Q: The target is a tetratricopeptide repeat protein from Streptomyces lunaelactis.

Target sequence: MCEQRLGKEDGTTVLATGNLAGSLFGLGEYRTALTLYQDMHRRRRRASGENSLVTLHAEANIAITLHKLGDYEEARAINADLLPRFERAAGKDHSGTTLTRSRLVMNLRALGRDEEADEVHGGIPRF

Starting minibinder sequence: MSLDDIPWDSLLAIFIRLFRKLGIDPDTEEGEDKLYKFMDAYAKYAAENGKEFEDEEEMEEDIEDFIRRLLREVRRARRR

The predicted pose of the binder on its target:
Amino acid sequence: MCEQRLGKEDGTTVLATGNLAGSLFGLGEYRTALTLYQDMHRRRRRASGENSLVTLHAEANIAITLHKLGDYEEARAINADLLPRFERAAGKDHSGTTLTRSRLVMNLRALGRDEEADEVHGGIPRF
Amino acid sequence: MSLDDIPWDSLLAIFIRLFRKLGIDPDTEEGEDKLYKFMDAYAKYAAENGKEFEDEEEMEEDIEDFIRRLLREVRRARRR
């Protein structure tokens, strides 16, 4: 498990960026929050690589926000891709992995795909 | 409202704020390591206990209680 290089980024910078996007999300300003989370994802991907935990979490924020916007299939596609990447990066018991699985179930149920949701809920690998 | 609904950066911001309140510097290598470990532990705890909150303030209070319990357990486990 490889730890992100957040230690040299000022905690104030992380707090300010996360607080703005999170505040907009909490106020229901999901489209604006989505724009911020997409920008944060691009920056983290460039700085830390596609499969770092910081990048995976940034992608997860995009999927959560899309779900709130009603874009369930797009959120589902992101979470379906994230799940094996989280498992590889941090293991099946890591919170990022378990949260992504739970959110993928939520996406599938919102899409009326309950059989697939039940399969994911049981922890059965997609492949 | 549960952790499934909360962006990771929002949870991170809460933990950073609480670490500073509790005197743990999140910007050191040791503090950052604890930050991620405590976040992971809390997420598992909240999921296993079906935690639901009316707002972020209630969730933050639960997180603070959790952090205080973890710090007490760590101190007890590592007494000289």

All structures and outcomes here are computed predictions, with no binding measurements behind them.

With the starting design as the reference, do R17Y and D40Q together improve or worsen binding?

A: They worsen predicted binding greatly. Binder Arg17 has no lasting contact with the target, but Asp40, in helix 2, rests against target His94 and hydrogen-bonds to both the backbone and side chain of target Ser95. The mutant cannot be placed reliably on the target. Disturbing those bonds is a plausible cause, though the two substitutions cannot be judged separately.

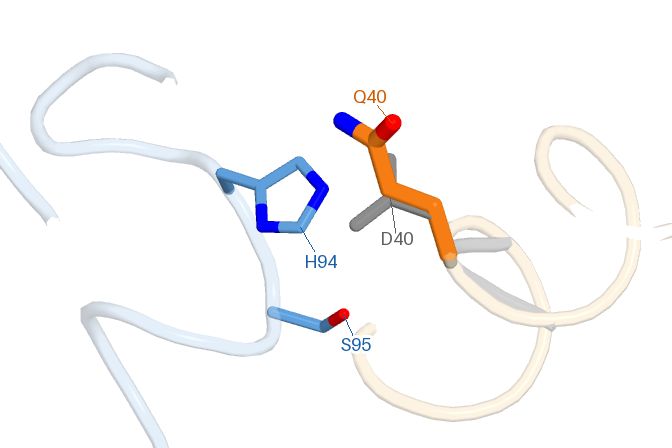
D40Q near target His94 and Ser95, with the mutant laid onto the reference pose, the old side chain gray, the new one orange and target residues blue. Dashes in these pictures mark polar contacts in a single prediction; the text counts only contacts that most of the models share.

Q: Compared with the reference, does the P7N version have improved binding?

A: No, predicted binding declines sharply. Binder Pro7, just before helix 1, lies against target Phe25 and Tyr37, and with asparagine there is no dependable binding arrangement. Proline offers a nonpolar ring to these aromatic side chains and restricts the backbone, and a flexible, polar residue probably does neither job.

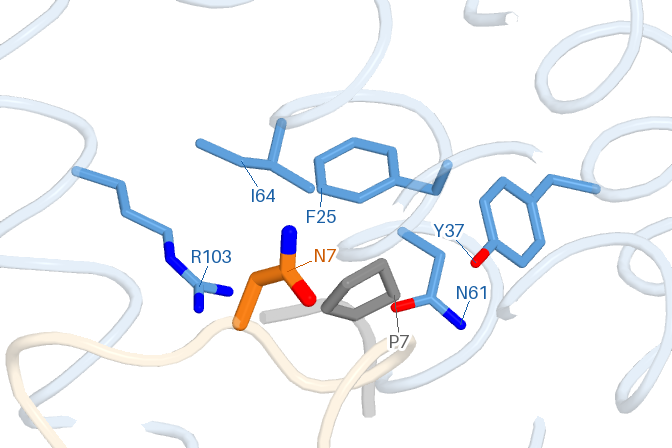
P7N beside target Phe25, Tyr37, Asn61, Ile64 and Arg103.

Q: Is it true that I16K with E32S would leave binding unaffected?

A: No, binding is expected to drop. Neither Ile16 in binder helix 1 nor Glu32 in helix 2 touches the target consistently, and the mutant's placement is uncertain. The contacts do not explain this loss.

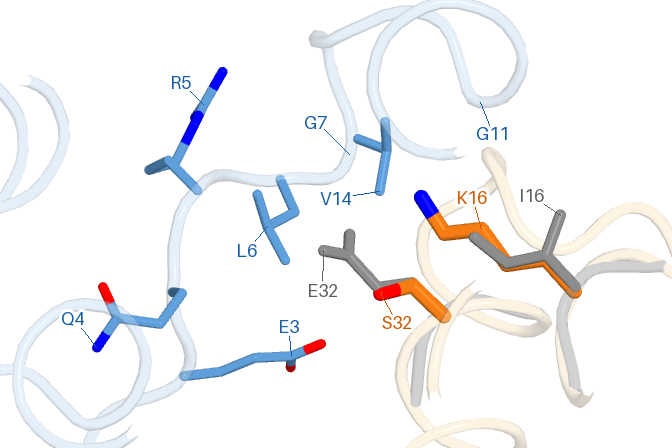
I16K and E32S, with the mutant overlaid on the reference pose and target residues including Arg5, Leu6, Gly11 and Val14.

Q: Does E48R reduce the binder's affinity for the target?

A: No, it raises predicted affinity greatly, and this mutant becomes the reference. Binder position 48, in helix 2, makes no persistent target contact as either glutamate or arginine. Reversing the charge might improve longer-range electrostatics or the binder's own fold, but no direct contact accounts for the gain.

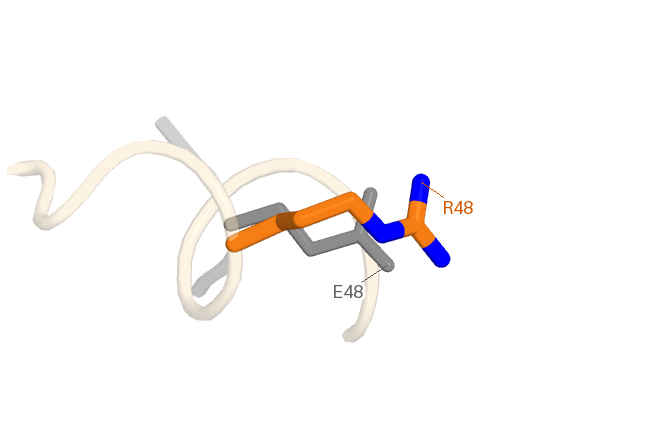
E48R, with no target residue near enough to be drawn.

Q: If this new reference carried P7N, would its binding get stronger?

A: No, it is predicted to weaken severely instead. Binder Pro7 here nestles against target Asn61 as well as Phe25 and Tyr37, and asparagine again leaves the binder without a reliable placement. The same loss in both backgrounds suggests that the proline has a role for which Arg48 cannot compensate.

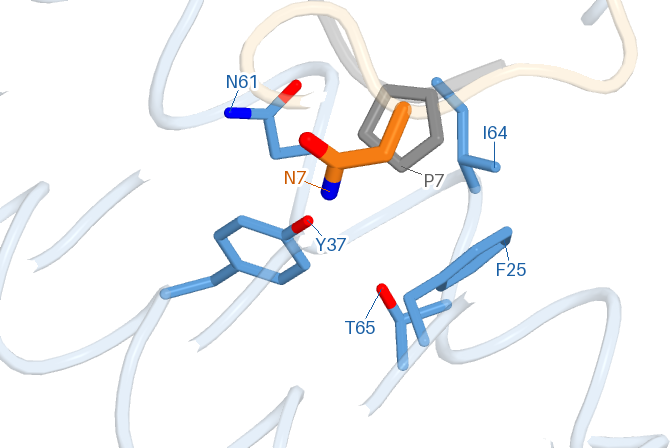
P7N, with the mutant superimposed on the reference pose, near target Phe25, Tyr37, Asn61, Ile64 and Thr65.

Q: Is the mutant with S2R and K44I a poorer binder than the reference?

A: Yes, a far poorer one in the prediction. Binder Lys44, in helix 2, leans on target His94, whereas isoleucine only grazes target Asp93 and Ser95. Binder Ser2 has no regular partner, and arginine there merely brushes target Ser102. The backbone hydrogen bond from binder Leu3 to target Arg103 also disappears. Either substitution could be responsible.

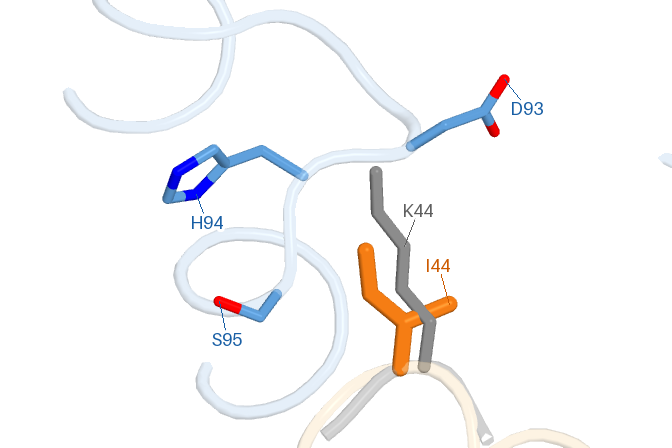
K44I next to target Asp93, His94 and Ser95.

Q: Can you tell me whether K44L improves or worsens binding?

A: It worsens modelled binding by a wide margin. Leucine settles against target Asp93 and Thr98 instead of His94, and the binder shifts. Binder Leu3 gains packing with target Leu99, as does binder Asp4 with target Ser102 and Arg103, but the hydrogen bonds from Asp4 to Ser102 and from binder Trp8 to target His57 are lost. This polar target loop, with its acidic Asp93, may suit a flexible, positive lysine better than a branched hydrocarbon.

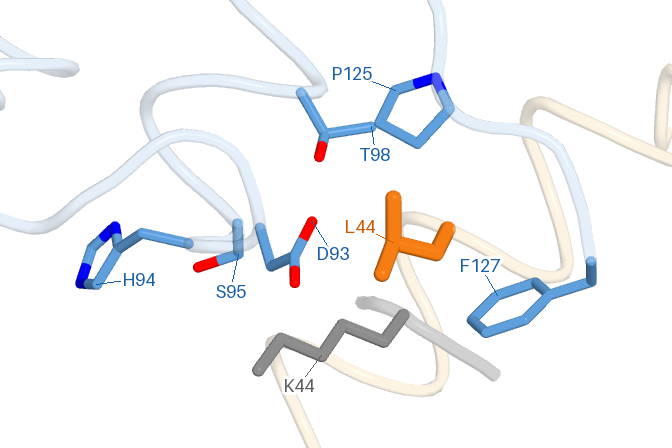
K44L with target Asp93, His94, Ser95, Thr98, Pro125 and Phe127.

Q: Does the A43Q version bind better than the reference?

A: No, computed binding declines. Binder Ala43, in helix 2, only skims target Ser95 and Leu99, while glutamine presses against Ser95 and hydrogen-bonds to it. Binder Lys44 also gains a bond to the backbone of target Asp93. However, binder Asp4 trades its hydrogen bond to target Ser102 and its contact with Met106 for contact with Leu99. The larger side chain seems to make local gains at the expense of the fit elsewhere.

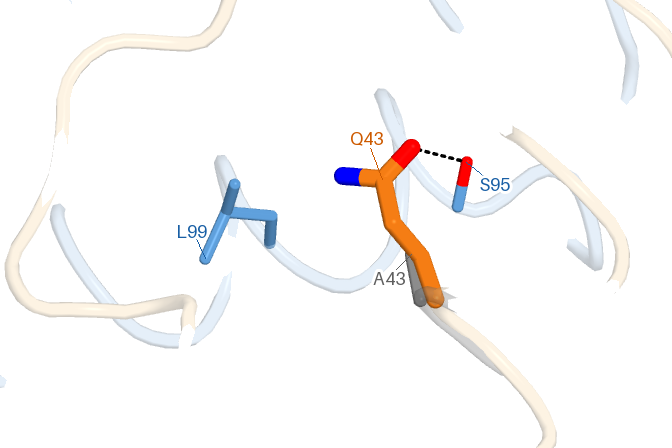
A43Q facing target Ser95 and Leu99.

Q: Would L3N together with I16V leave binding unaffected?

A: No, predicted binding drops steeply. Binder Leu3, in the N-terminal loop, makes a backbone hydrogen bond to target Arg103, but asparagine has only glancing contact with Arg103 and Leu99. Binder Ile6 loses its own backbone bond to Arg103, and binder Asp4 loses its bond to target Ser102 and its packing with Met106. Binder position 16 touches target Leu15 either way, and binder Arg48 gains contact with target Phe127. The losses cluster near L3N, although this pair does not isolate it.

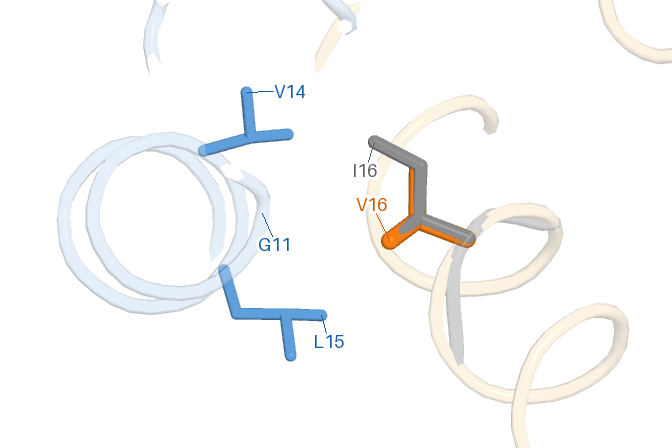
I16V, with the old binder laid onto the new pose, near target Gly11, Val14 and Leu15.

Q: Does D9E reduce affinity for the target?

A: Yes, it reduces predicted affinity substantially. Binder Asp9, in helix 1, sits against target Gly18, forms a salt bridge with target Arg44 and hydrogen-bonds to target Asn61. Glutamate keeps the salt bridge and lies against target Tyr37 and Met40, but the bond to Asn61 is gone. Since the charge is unchanged, the likely problem is length: an extra methylene may keep the carboxylate from serving both polar partners.

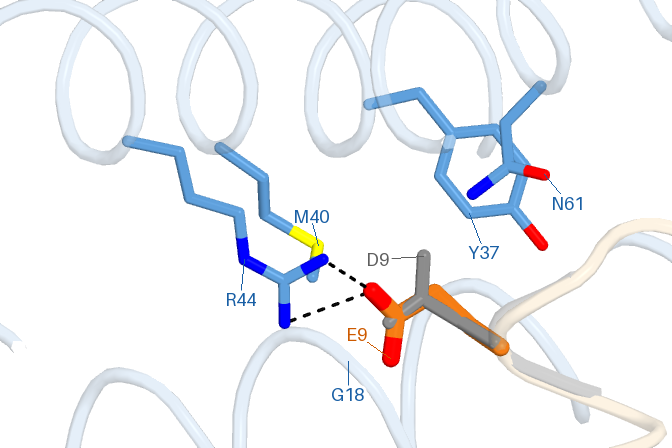
D9E among target Gly18, Tyr37, Met40, Arg44 and Asn61.

Q: If the binder carried D4E and E61R, would its binding get stronger?

A: Yes, it is predicted to get stronger, and both substitutions join E48R in the reference. Binder Asp4 hydrogen-bonds to target Ser102 and touches Met106. Glutamate gives up that bond but stretches across target Leu99, Ser102 and Met106, keeping the backbone bond to Arg103. Binder position 61, in helix 3, has no stable target contact before or after. Broader packing by the longer side chain could explain the gain, but the charge reversal at position 61 may also contribute.

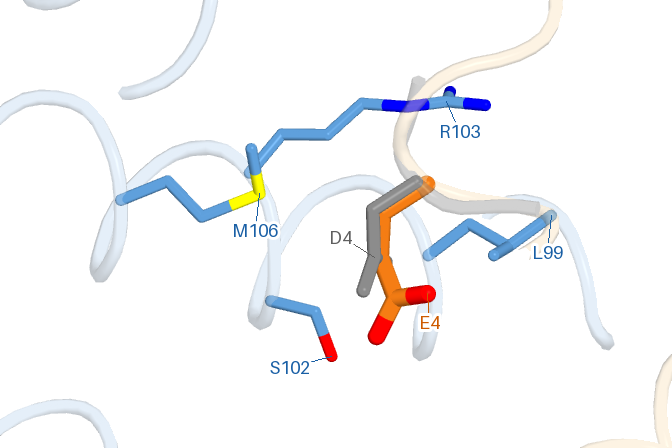
D4E alongside target Leu99, Ser102, Arg103 and Met106.

Q: Is the A43H mutant a poorer binder than this reference?

A: Yes, it is modelled as a poorer binder. Alanine just reaches target Ser95, while histidine fits against both Ser95 and Leu99, and binder Glu4 loses its contact with Leu99. As with glutamine, added bulk at binder position 43 appears to disturb the way the N-terminal loop lies on the target.

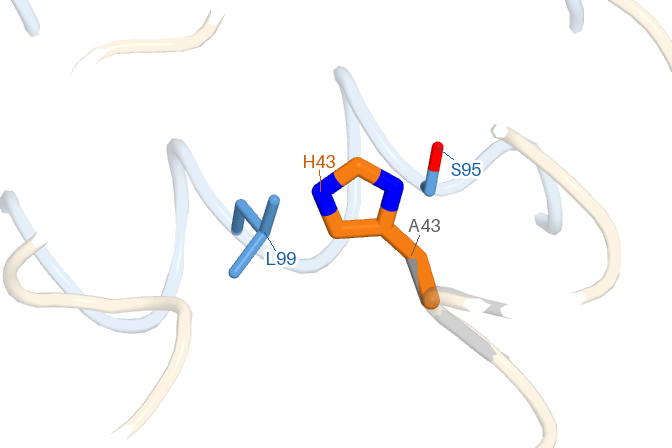
A43H beside target Ser95 and Leu99.

Q: Does L3R improve or worsen binding?

A: It worsens predicted binding markedly. Arginine rests on target Leu99, but the backbone hydrogen bond that binder Leu3 makes to target Arg103 is lost, and binder Glu4 comes away from target Leu99 and Ser102. A side chain can influence a backbone bond by altering how a loop sits. Both arginine and asparagine are polar, so leucine's nonpolar character may help to position this stretch.

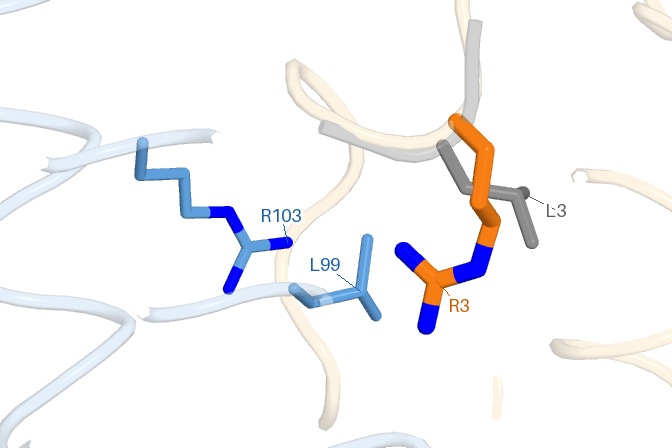
L3R near target Leu99 and Arg103.

Q: Set against the reference, has binding improved in the I6K version?

A: No, predicted binding is on a par, so the reference keeps Ile6. This binder loop position hydrogen-bonds to target Arg103 through its backbone, and lysine preserves that bond. Neighbouring binder Asp5 gains packing with target Lys68, with no evident net benefit. The position probably tolerates a charge because its contact comes from the main chain.

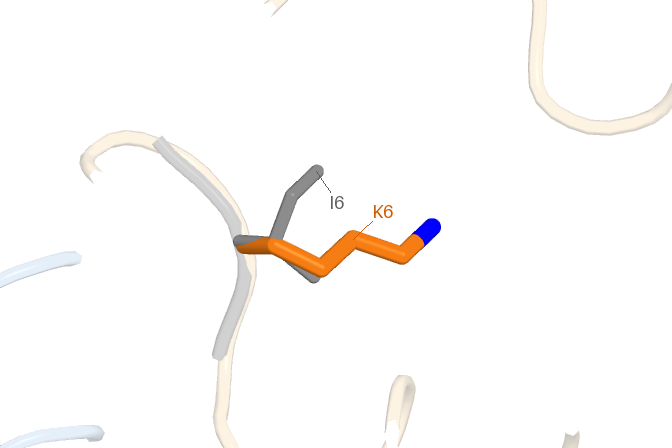
I6K, with no target residue close enough to appear.

Q: Is it true that D9E with S10K would make no difference to binding?

A: No, binding is expected to fall a long way. Glutamate at binder position 9 again keeps the salt bridge to target Arg44 and touches Tyr37 and Met40, while losing the hydrogen bond to target Asn61. Binder Ser10 lightly contacts target Gly22 and Tyr37, and lysine sits more firmly on Gly22. Binder Glu4 also loses contact with target Leu99. The effect of S10K alone is unknown, but it does not rescue D9E.

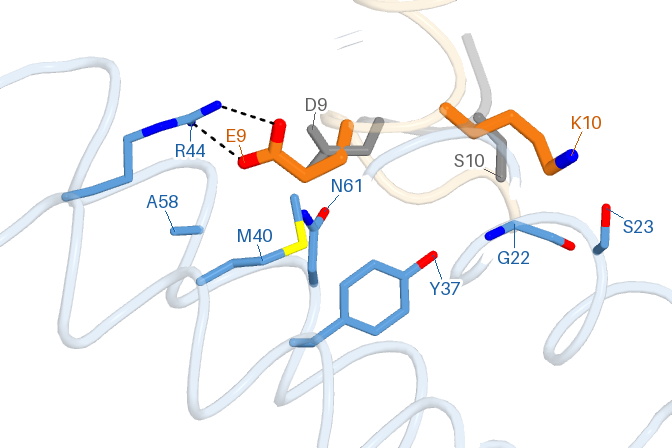
D9E and S10K with target residues including Gly22, Tyr37, Met40, Arg44 and Asn61.

Q: Does I6V lower the binder's affinity?

A: No, it raises computed affinity, and Val6 is carried into the reference. The backbone hydrogen bond to target Arg103 is present before and after, so the contacts offer no explanation. Valine keeps isoleucine's branching near the backbone and is one carbon smaller, which might let the loop settle more comfortably.

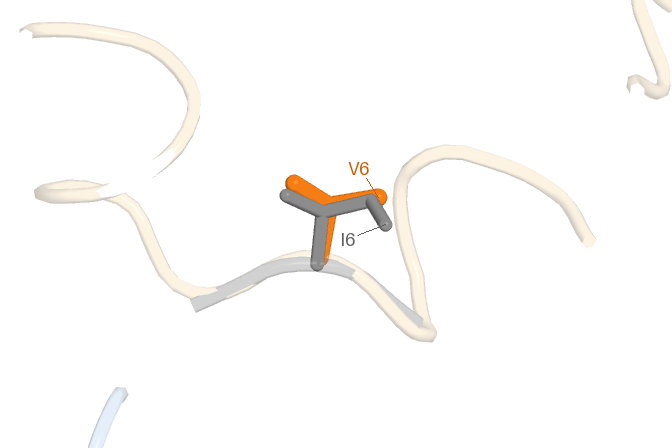
I6V, with no target residue within drawing range.

Q: If the updated reference carried K44I alone, would binding get stronger?

A: No, the prediction is that it would weaken greatly. Binder Lys44 here only brushes target Asp93, His94 and Ser95, and isoleucine makes closer contact with Ser95, so lost packing does not explain the result. Every mutant with a branched hydrophobic residue here fares badly, which suggests that lysine's charge or flexibility matters near this polar patch.

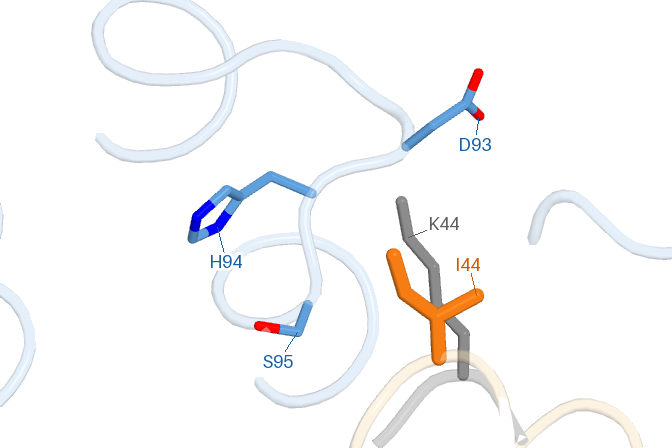
K44I beside target Asp93, His94 and Ser95.

Q: Is the W8Y mutant a poorer binder than the reference?

A: No, it is predicted to be an equivalent binder, and Trp8 stays. At the start of binder helix 1, tryptophan lies against target His57 and hydrogen-bonds to it, while its backbone bonds to target Asn61. Tyrosine keeps the packing and the backbone bond, though the bond to His57 goes and binder Pro7 loses contact with Asn61. An aromatic ring against His57 therefore seems to matter more than the side-chain hydrogen bond.

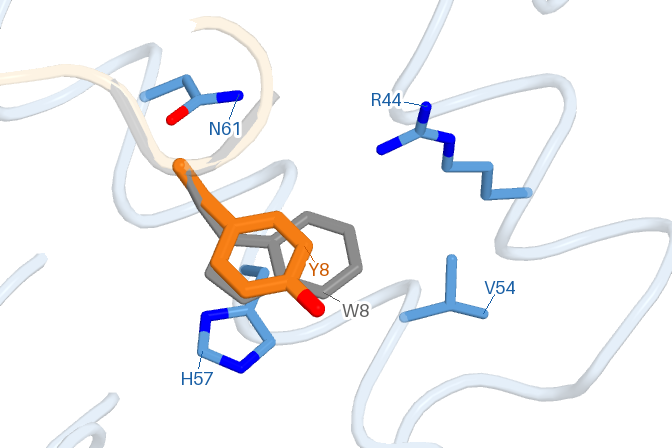
W8Y with target Arg44, Val54, His57 and Asn61.

Q: Can you tell me whether D40L makes binding better or worse?

A: It makes predicted binding much worse. Binder Asp40 contacts target His94 and hydrogen-bonds to the backbone and side chain of target Ser95, and with leucine no trustworthy binding arrangement emerges. Leucine has a similar branched shape, but its side chain cannot accept hydrogen bonds. Together with the mutant containing D40Q, this suggests that the site prefers a short carboxylate, a group well suited to the start of a helix, where Ser95 sits.

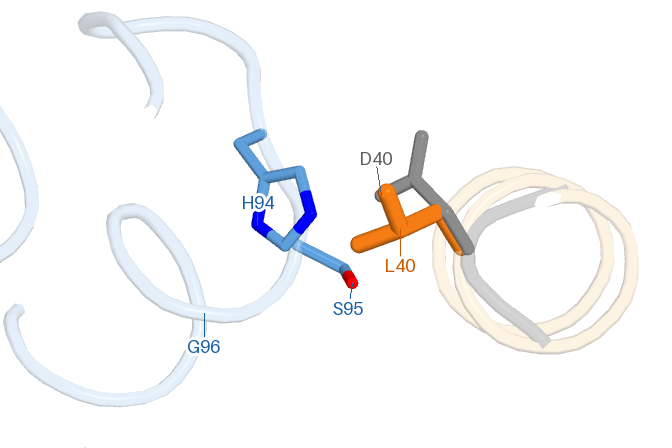
D40L, with the mutant laid onto the reference pose, near target His94, Ser95 and Gly96.

Q: Which design comes out best overall?

A: The one carrying D4E, I6V, E48R and E61R. It is predicted to bind far better than the starting design, and its interface is modelled with confidence.

Final sequence: MSLEDVPWDSLLAIFIRLFRKLGIDPDTEEGEDKLYKFMDAYAKYAARNGKEFEDEEEMERDIEDFIRRLLREVRRARRR

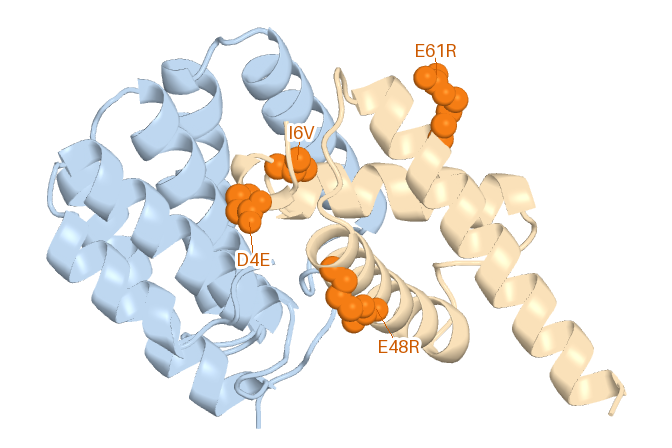
The whole final complex, with the target pale blue, the binder pale orange and the side chains that differ from the start as orange spheres.

Q: What does this target want from a binder?

A: The predictions favor an interface carried by the binder's N-terminal loop and the start of helix 1, with a second anchor on helix 2. In the loop, binder Leu3, Glu4 and Val6 hold target Arg103 through backbone hydrogen bonds, with leucine preferred at position 3 and valine the best residue tried at position 6. Glu4 also covers target Leu99, Ser102 and Met106, binder Asp5 pairs with target Lys68, and binder Pro7 sets its ring against target Phe25 and Tyr37.

In helix 1, they favor an aromatic residue at position 8 against target His57, and a short acidic Asp9 that reaches both target Arg44 and Asn61, while binder Ile16 adds nonpolar contact with target Leu15. In helix 2, they favor Asp40 bonded to target Ser95, a small alanine at 43 and lysine at 44. Arginine at binder position 48 helps without a steady contact, whereas Glu4 and Arg61 are supported only as a pair.

The changes to avoid, according to the predictions, are polar replacements for binder Leu3 or Pro7, a longer acid at position 9, bulk at 43, and hydrophobic side chains at 40 or 44, even where they add a local contact.